Engineer: The target is a YciI family protein from Devosia sp.: MKFMLMLYADEKAGAAISPEDMAGFMGQLMAYQETLQKAGAFVSTAGLLPTTTAKTISNADGNLQVHDGPYADTREQFGGYFMIEAPDINEAIRLAALCPAASWGKIEIRTFA

The starting antibody Fv is: VH: EVQLEQSGAELMKPGASVKISCKATGYNIKSYGSEWIKQRPGHSLEWIGEIFPGWGLAYYNEKVKGKVTFTADASSNTAYMQLSSLTSEDSAVYYCARAIDRTIYWGQGTTLTVSS VL: DIELTQSPATLSVTPGDSVSLSCRASQSVNDYLHWYQQKSHESPRLLIKYATTLESGIPSRFSGSGSGTDFTLSINSVETEDFGVYFCQQRNSYPYTFGGGTKLDIK

This is the structural model for those sequences.
């Protein structure tokens, strides 16, 4: 089964971190990718640009609307993901708990259809 | 199978710029990224830094600050390292490697010679 | 930067001898210490990962030990194909760093 581990963190807090400290945190996140590869669970990963670059669209009744910013106004923002392969949700939770981002913010686990 | 193929040897003059390519086969550079290593004759290996195109991130050894720029082209699955303001200190073999996994997969190396 | 000090700088041996190569870190790198072999005009080859784990396809005469700051690469019964330069690398902290190398020469 495929799962998306959605990484949420406070963008303001992240922007306040020194470049040297941020490099260390990102190195831990990339080491986590190696953990997933060893478990045979790694599928893909990517980060997102800040929510200030986001656009939200709707096209109800043929009327296209485009708004700056993310759809959800949240305290912690969606900033990146890991897509993983695991036999069930319990294994996906175990793998997500190993991610350093789980201690920096939150990880939302979503199952693919 | 994973393979990394680097561009050929370069002979350059001081003050010029050069761009070394590293084409990956067997994996997506957006998911793993690329790292770069320098080896001068008679010297050890020196980690230059790495790029994670899927995260929009690049990390450089402080020793190369302002000298080196990493880029990547996802459509050709190719990573690039540009060196600027070349000096004789930049004469070395440069390796690319797949990032993250203990540098198992290395390119064949690109020899850069900088001479007047 | 984490400094890795390899000793000896050169080691001359006869095929069949057993040898140990040292790598010492200036601060703890936990088990994020890896060993590479480099032959003339070739890319480095990974031998040992995470201080002790033999990489797939590497002969069992190679082994690694240690953790924290003191690490050893051992070669039991050196073969002629083993001559070259051996590097340790830490990947615990940026910048990743290599040791100065140990050259393994035929006596």
């Amino acid at each position: 089964m495929k799962f998306m581990l959605m990484l949420y963190a406070d963008e303001k807090a992240g922007a306040a971190i020194s470049p040297e400290d941020m490099a260390g945190f990102m190195g831990q996140l990339m080491a986590y990718q190696e953990t997933l590869q060893k478990a045979g669970a790694f599928v893909s990963t990517a980060g997102l640009l800040p929510t200030t670059t986001a656009k939200t669209i709707s096209n109800a009744d043929g009327n296209l609307q485009v708004h700056d910013g993310p759809y959800a106004d949240t305290r912690e923002q969606f900033g990146g993901y890991f897509m993983i392969e695991a036999p069930d949700i319990n294994e996906a939770i175990r793998l997500a708990a190993l991610c350093p981002a789980a201690s920096w913010g939150k990880i939302e686990i979503r199952t693919f259809a | 199978e994973v393979q990394l193929e680097q561009s050929g040897a370069e002979l350059m003059k001081p003050g010029a710029s050069v761009k070394i390519s590293c084409k990956a086969t067997g994996y997506n550079i957006k998911s793993y990224g690329s790292e770069w290593i320098k080896q001068r004759p008679g010297h050890s290996l020196e980690w230059i830094g790495e790029i994670f195109p899927g995260w929009g991130l690049a990390y450089y050894n402080e020793k190369v600050k302002g000298k080196v720029t990493f880029t990547a082209d996802a459509s050709s699955n190719t990573a690039y390292m540009q060196l600027s303001s070349l000096t004789s200190e930049d004469s070395a073999v440069y390796y690319c490697a797949r990032a993250i996994d203990r540098t198992i997969y290395w390119g064949q190396g690109t020899t850069l010679t900088v001479s007047s | 930067d984490i400094e890795l000090t390899q000793s000896p700088a050169t080691l001359s041996v006869t095929p069949g001898d057993s040898v140990s190569l040292s790598c010492r870190a200036s601060q703890s790198v936990n088990d994020y210490l890896h060993w590479y072999q480099q032959k003339s005009h070739e890319s480095p080859r990974l031998l040992i990962k995470y201080a002790t784990t033999l990489e797939s396809g590497i002969p069992s005469r190679f082994s690694g030990s240690g953790s924290g700051t003191d690490f050893t690469l051992s070669i039991n019964s050196v073969e002629t194909e083993d001559f070259g330069v051996y590097f340790c690398q830490q990947r615990n902290s940026y910048p990743y760093t290599f040791g100065g190398g140990t050259k393994l020469d035929i006596k």

Where does it sit?

Analyst: Against a helix and the neighbouring strands. With each chain numbered sequentially, heavy-chain W55 nestles among target M26, L29, M30, A46, G47, G80 and F82, while heavy-chain G54 pairs with the backbone of target G47. Heavy-chain Y32 rests on target F42, and light-chain Y50 meets target E34 and K38. All structures and binding effects here come from computation, not measurement.

Engineer: True or false: heavy-chain A99->V with light-chain N92->Y strengthens binding.

Analyst: True, predicted binding improves greatly, and this becomes the running best. Alanine has no steady contact, whereas valine lies against target Q37 and hydrogen-bonds to it through its backbone. The pose shifts, adding hydrogen bonds from heavy-chain S31 and D101 to target T45 and Q37, respectively. Light-chain position 92 has no steady contact either way, but its contribution cannot be separated.

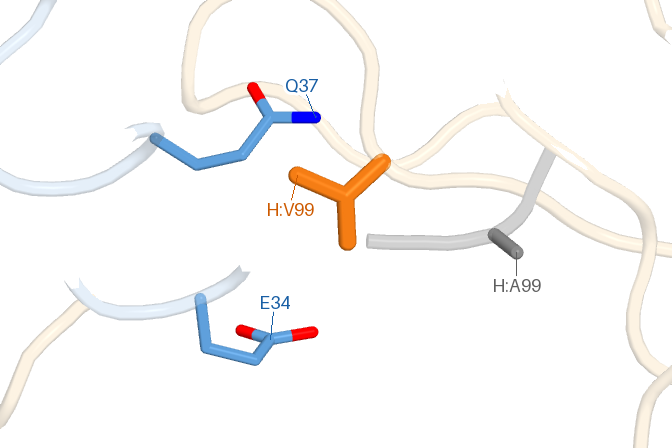
Heavy-chain A99->V near target E34 and Q37, with the old side chain gray, the new one orange and target residues blue. Throughout, dashed lines are the polar contacts of just the one model drawn; a bond that most other predictions lack is treated as absent in the text.

Engineer: Does heavy-chain S31->R with light-chain Y50->F reduce the hold on the target?

Analyst: Yes, the predicted hold is reduced, so neither is kept. Serine touches target S44 and hydrogen-bonds to the T45 backbone. In a different pose, arginine lies against target G27 and M30, and light-chain position 50 leaves target K38 to graze E20.

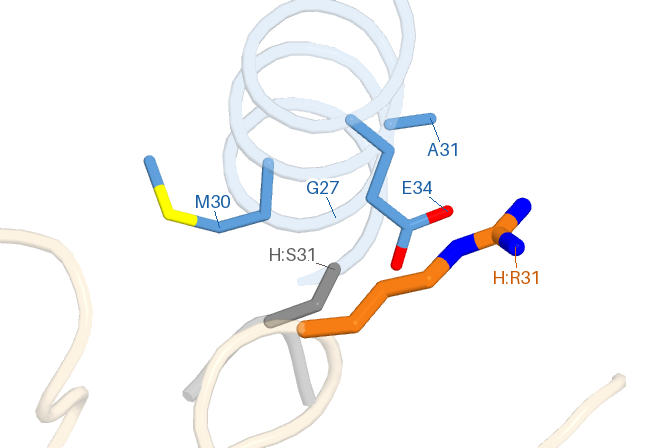
Heavy-chain S31->R near target G27, M30, A31 and E34.

Engineer: Does heavy-chain I100->P with light-chain Y50->I strengthen binding?

Analyst: No, computed binding gets far weaker. Heavy-chain I100 only brushes target Q37, while the tyrosine rests on target K38. The design has no reliable pose; proline may distort the loop, or isoleucine may poorly replace the ring.

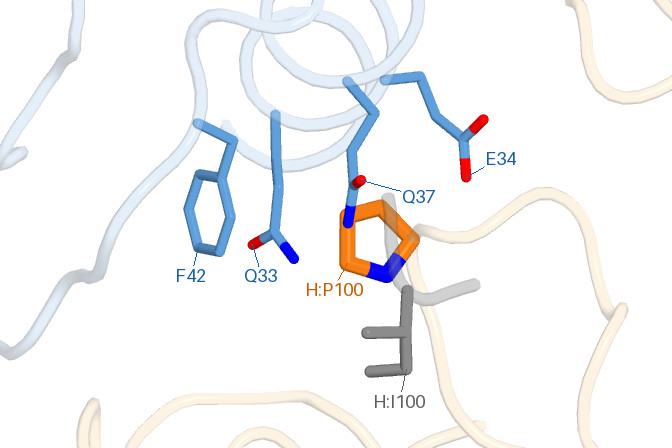
Heavy-chain I100->P near target Q33, E34, Q37 and F42.

Engineer: Is heavy-chain Y32->F bad news for binding?

Analyst: No, the prediction is good news, and it joins the running best. The ring stays on target F42, and the residue gains a backbone hydrogen bond to target Q33. Losing the hydroxyl may let it settle more comfortably.

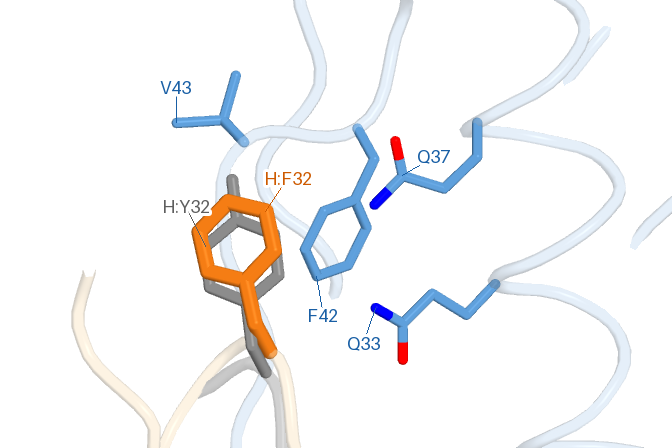
Heavy-chain Y32->F near target Q33, Q37 and F42.

Engineer: With heavy-chain L57->I and light-chain Y94->H, does the design hold on as well as before?

Analyst: No, it is predicted to hold far less well. Leucine covers target M26 and M30, and tyrosine skims target G27 and M30. No dependable pose emerges to show which replacement disturbs this largely nonpolar patch.

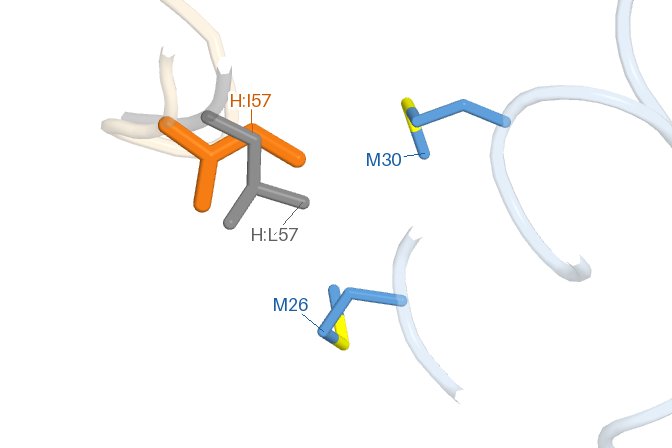
Heavy-chain L57->I near target M26 and M30.

Engineer: True or false: heavy-chain W55->T strengthens binding.

Analyst: False; modelled binding gets much weaker, with no clear pose. Tryptophan spans the target's helix and strands, from L29 to G80, and hydrogen-bonds to T45. Threonine is probably too small to fill that space.

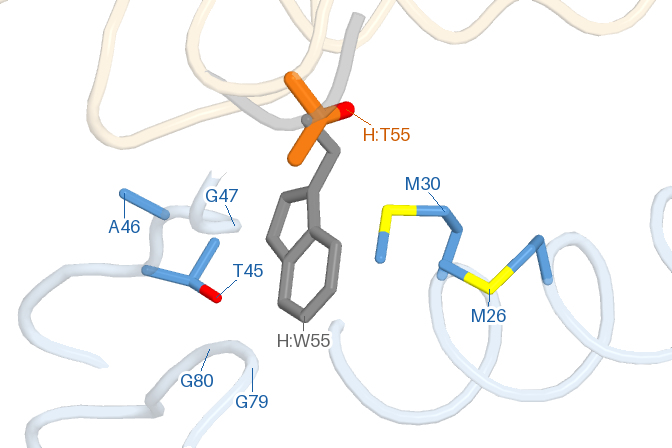
Heavy-chain W55->T near target M26, M30, T45 and G80.

Engineer: Does heavy-chain S31->K with heavy-chain F32->Y loosen the hold?

Analyst: Yes, the expected hold drops sharply, and the placement becomes uncertain. Tyrosine restores the less favored ring beside target F42, while the long lysine may not fit where serine meets target S44 and T45.

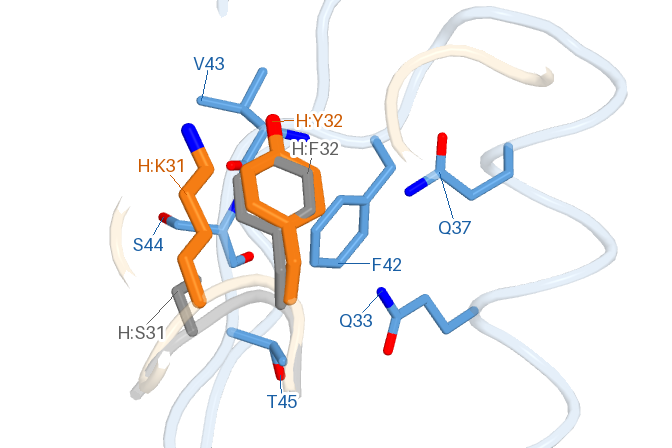
Heavy-chain S31->K and F32->Y near target Q33, F42, S44 and T45.

Engineer: Does heavy-chain V99->N with light-chain Y50->L strengthen binding?

Analyst: No, predicted binding is much weaker. A polar amide replaces the valine against target Q37, and leucine replaces the ring against target K38. Either could spoil the packing, but there is no trustworthy pose to tell.

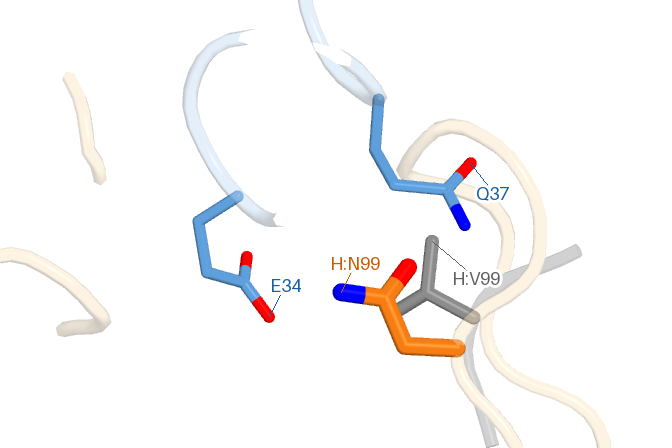
Heavy-chain V99->N near target E34 and Q37.

Engineer: Is heavy-chain F32->I with heavy-chain V99->T bad news?

Analyst: Yes, very bad news for predicted binding. Isoleucine still touches target F42 but loses the backbone hydrogen bond to Q33, and heavy-chain S31 stops resting on target S44. Threonine keeps valine's contacts with target Q37, though it is more polar. The lost ring, the added polarity or both may be responsible.

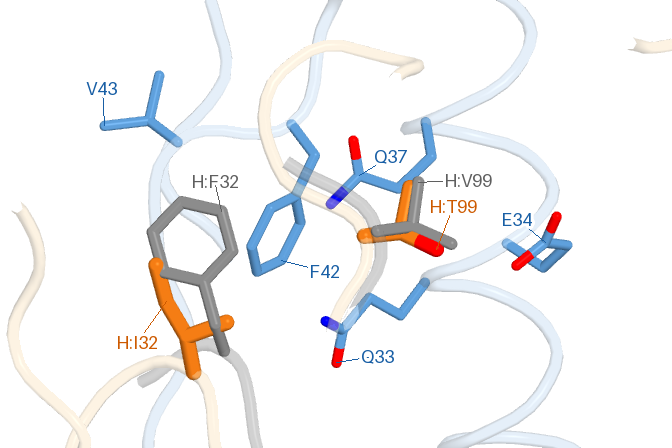
Heavy-chain F32->I and V99->T near target Q33, Q37 and F42.

Engineer: With heavy-chain G54->E and light-chain Y96->E, does the design still hold as well?

Analyst: No, its computed hold is far poorer, and its pose is unresolved. Glycine pairs backbone to backbone with target G47, where a side chain may not fit. The tyrosine lightly touches target A31 and E34, and the latter could repel a glutamate.

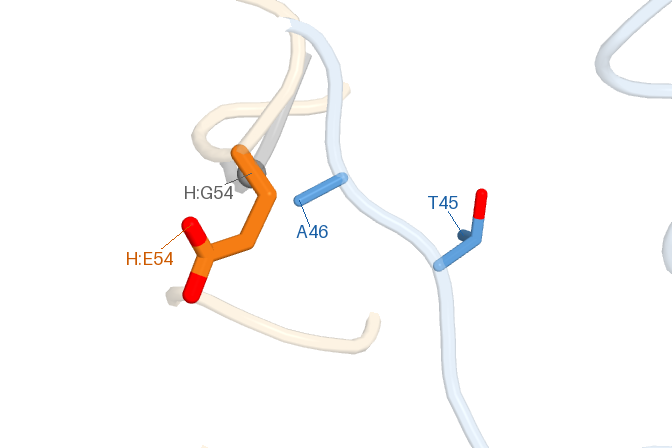
Heavy-chain G54->E near target T45 and A46.

Engineer: True or false: heavy-chain W55->Q with light-chain Y94->M strengthens binding.

Analyst: False; predicted binding falls steeply, leaving no credible pose. Glutamine can hydrogen-bond but lacks the broad ring that covers target L29, A46 and G47. Replacing the tyrosine that skims target G27 and M30 may also matter.

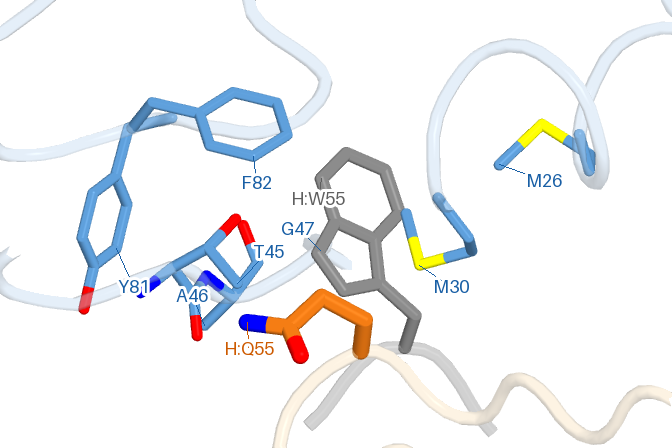
Heavy-chain W55->Q near target M26, M30, T45 and G47.

Engineer: Does heavy-chain W55->S reduce the hold?

Analyst: Yes, the modelled hold is greatly reduced, with no settled placement. As with threonine, a small hydroxyl side chain apparently cannot replace tryptophan's packing between helix and strands.

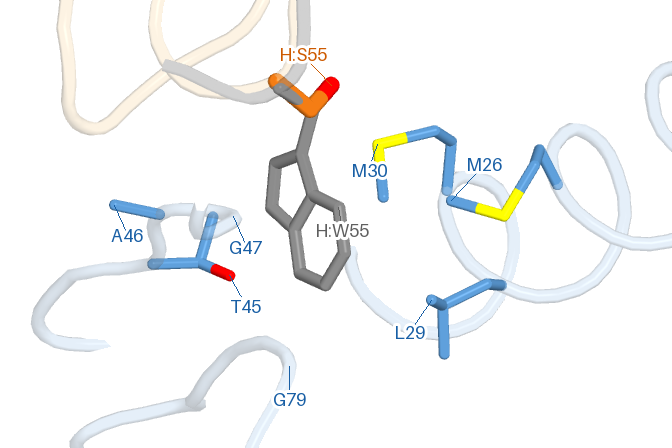
Heavy-chain W55->S near target L29, M30, T45 and G47.

Engineer: Does heavy-chain G54->K strengthen binding?

Analyst: No, expected binding gets far weaker, and the pose is uncertain. Designs with either charge here fare badly, which suggests that the backbone pairing with target G47 needs glycine's small size or flexibility.

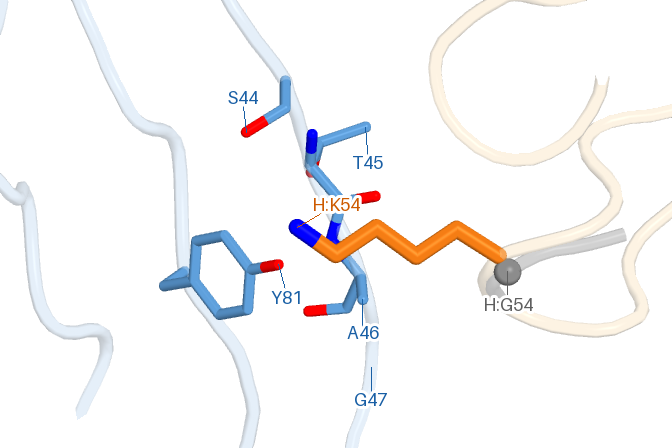
Heavy-chain G54->K near target T45, A46, G47 and Y81.

Engineer: Is heavy-chain S31->V with light-chain D31->G bad news?

Analyst: Yes, predicted binding suffers badly, and no reliable pose remains. Branched valine may crowd target S44 and T45 where serine fits, while glycine removes the aspartate's salt bridge with target K38.

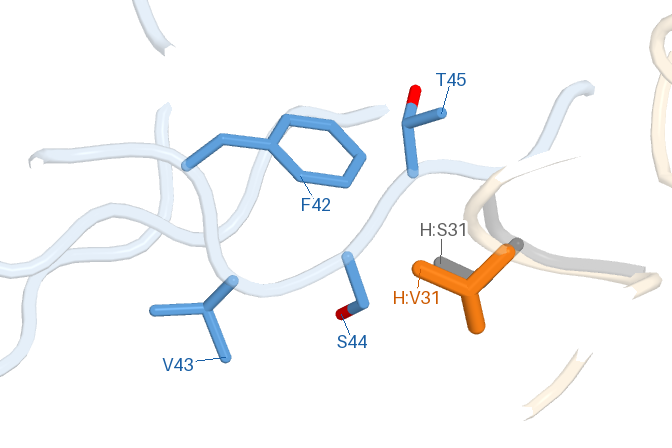
Heavy-chain S31->V near target F42, S44 and T45.

Engineer: With heavy-chain F52->L and V99->I, does the design hold on as well as before?

Analyst: Yes, and it is predicted to hold better, becoming the running best. Leucine keeps phenylalanine's contact with target M30 and adds T45, while isoleucine preserves valine's contacts with target Q37. Heavy-chain W55 trades packing against target M26 and M30 for L7 and T45, perhaps sitting deeper, and heavy-chain Y59 picks up target M30. Neither substitution can be credited alone.

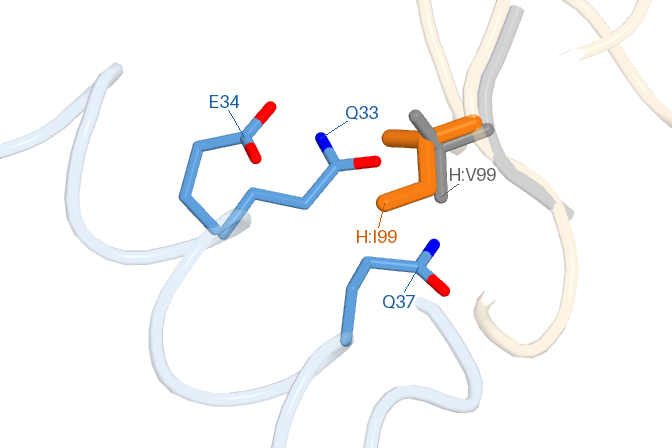
Heavy-chain V99->I near target Q33, E34 and Q37.

Engineer: True or false: heavy-chain L52->P with light-chain R91->K strengthens binding.

Analyst: False; computed binding is much weaker, without a convincing pose. Proline may bend the loop where leucine meets target M30 and T45. Lysine keeps the charge but may not reproduce arginine's packing and salt bridge with target E34.

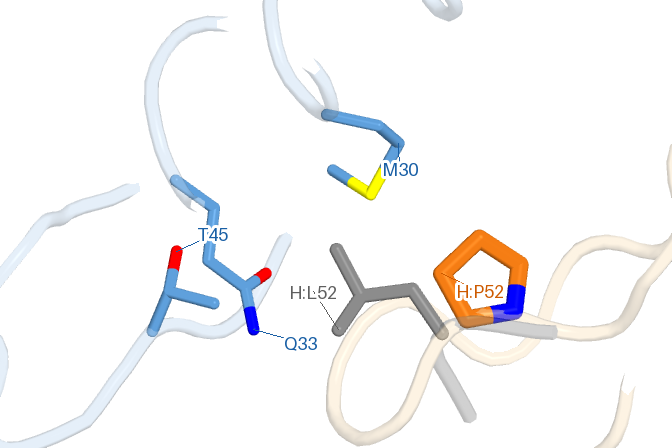
Heavy-chain L52->P near target M30, Q33 and T45.

Engineer: Which design is best overall?

Analyst: The one carrying heavy-chain Y32->F, F52->L and A99->I with light-chain N92->Y, predicted to bind far better than the start: VH: EVQLEQSGAELMKPGASVKISCKATGYNIKSFGSEWIKQRPGHSLEWIGEILPGWGLAYYNEKVKGKVTFTADASSNTAYMQLSSLTSEDSAVYYCARIIDRTIYWGQGTTLTVSS VL: DIELTQSPATLSVTPGDSVSLSCRASQSVNDYLHWYQQKSHESPRLLIKYATTLESGIPSRFSGSGSGTDFTLSINSVETEDFGVYFCQQRYSYPYTFGGGTKLDIK

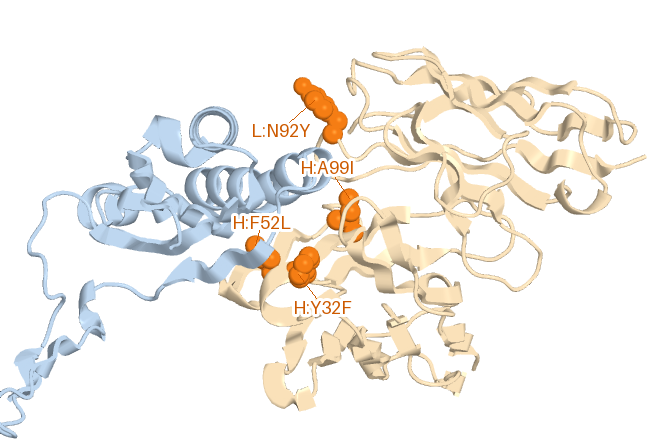
The whole final complex, with the target pale blue, the binder pale orange and side chains that differ from the start as orange spheres.

Engineer: What does this target want from a binder?

Analyst: The predictions most clearly favor a large aromatic at heavy-chain W55, between the target's helix and strands, heavy-chain G54 against the target G47 backbone, and heavy-chain F32 on target F42.

Paired substitutions give less certain support to small, polar heavy-chain S31 by target T45, aliphatic heavy-chain L52 and L57 around target M30, and nonpolar, branched heavy-chain I99 on target Q37. On the helix's charged side, the favored design matches light-chain R91 to target E34, and light-chain D31 and Y50 to target K38.

The predictions argue against shrinking heavy-chain W55 or putting a long, charged side chain at heavy-chain G54. More tentatively, they disfavor enlarging heavy-chain S31, making heavy-chain position 99 polar, replacing light-chain Y50 or putting proline into the contacting loops.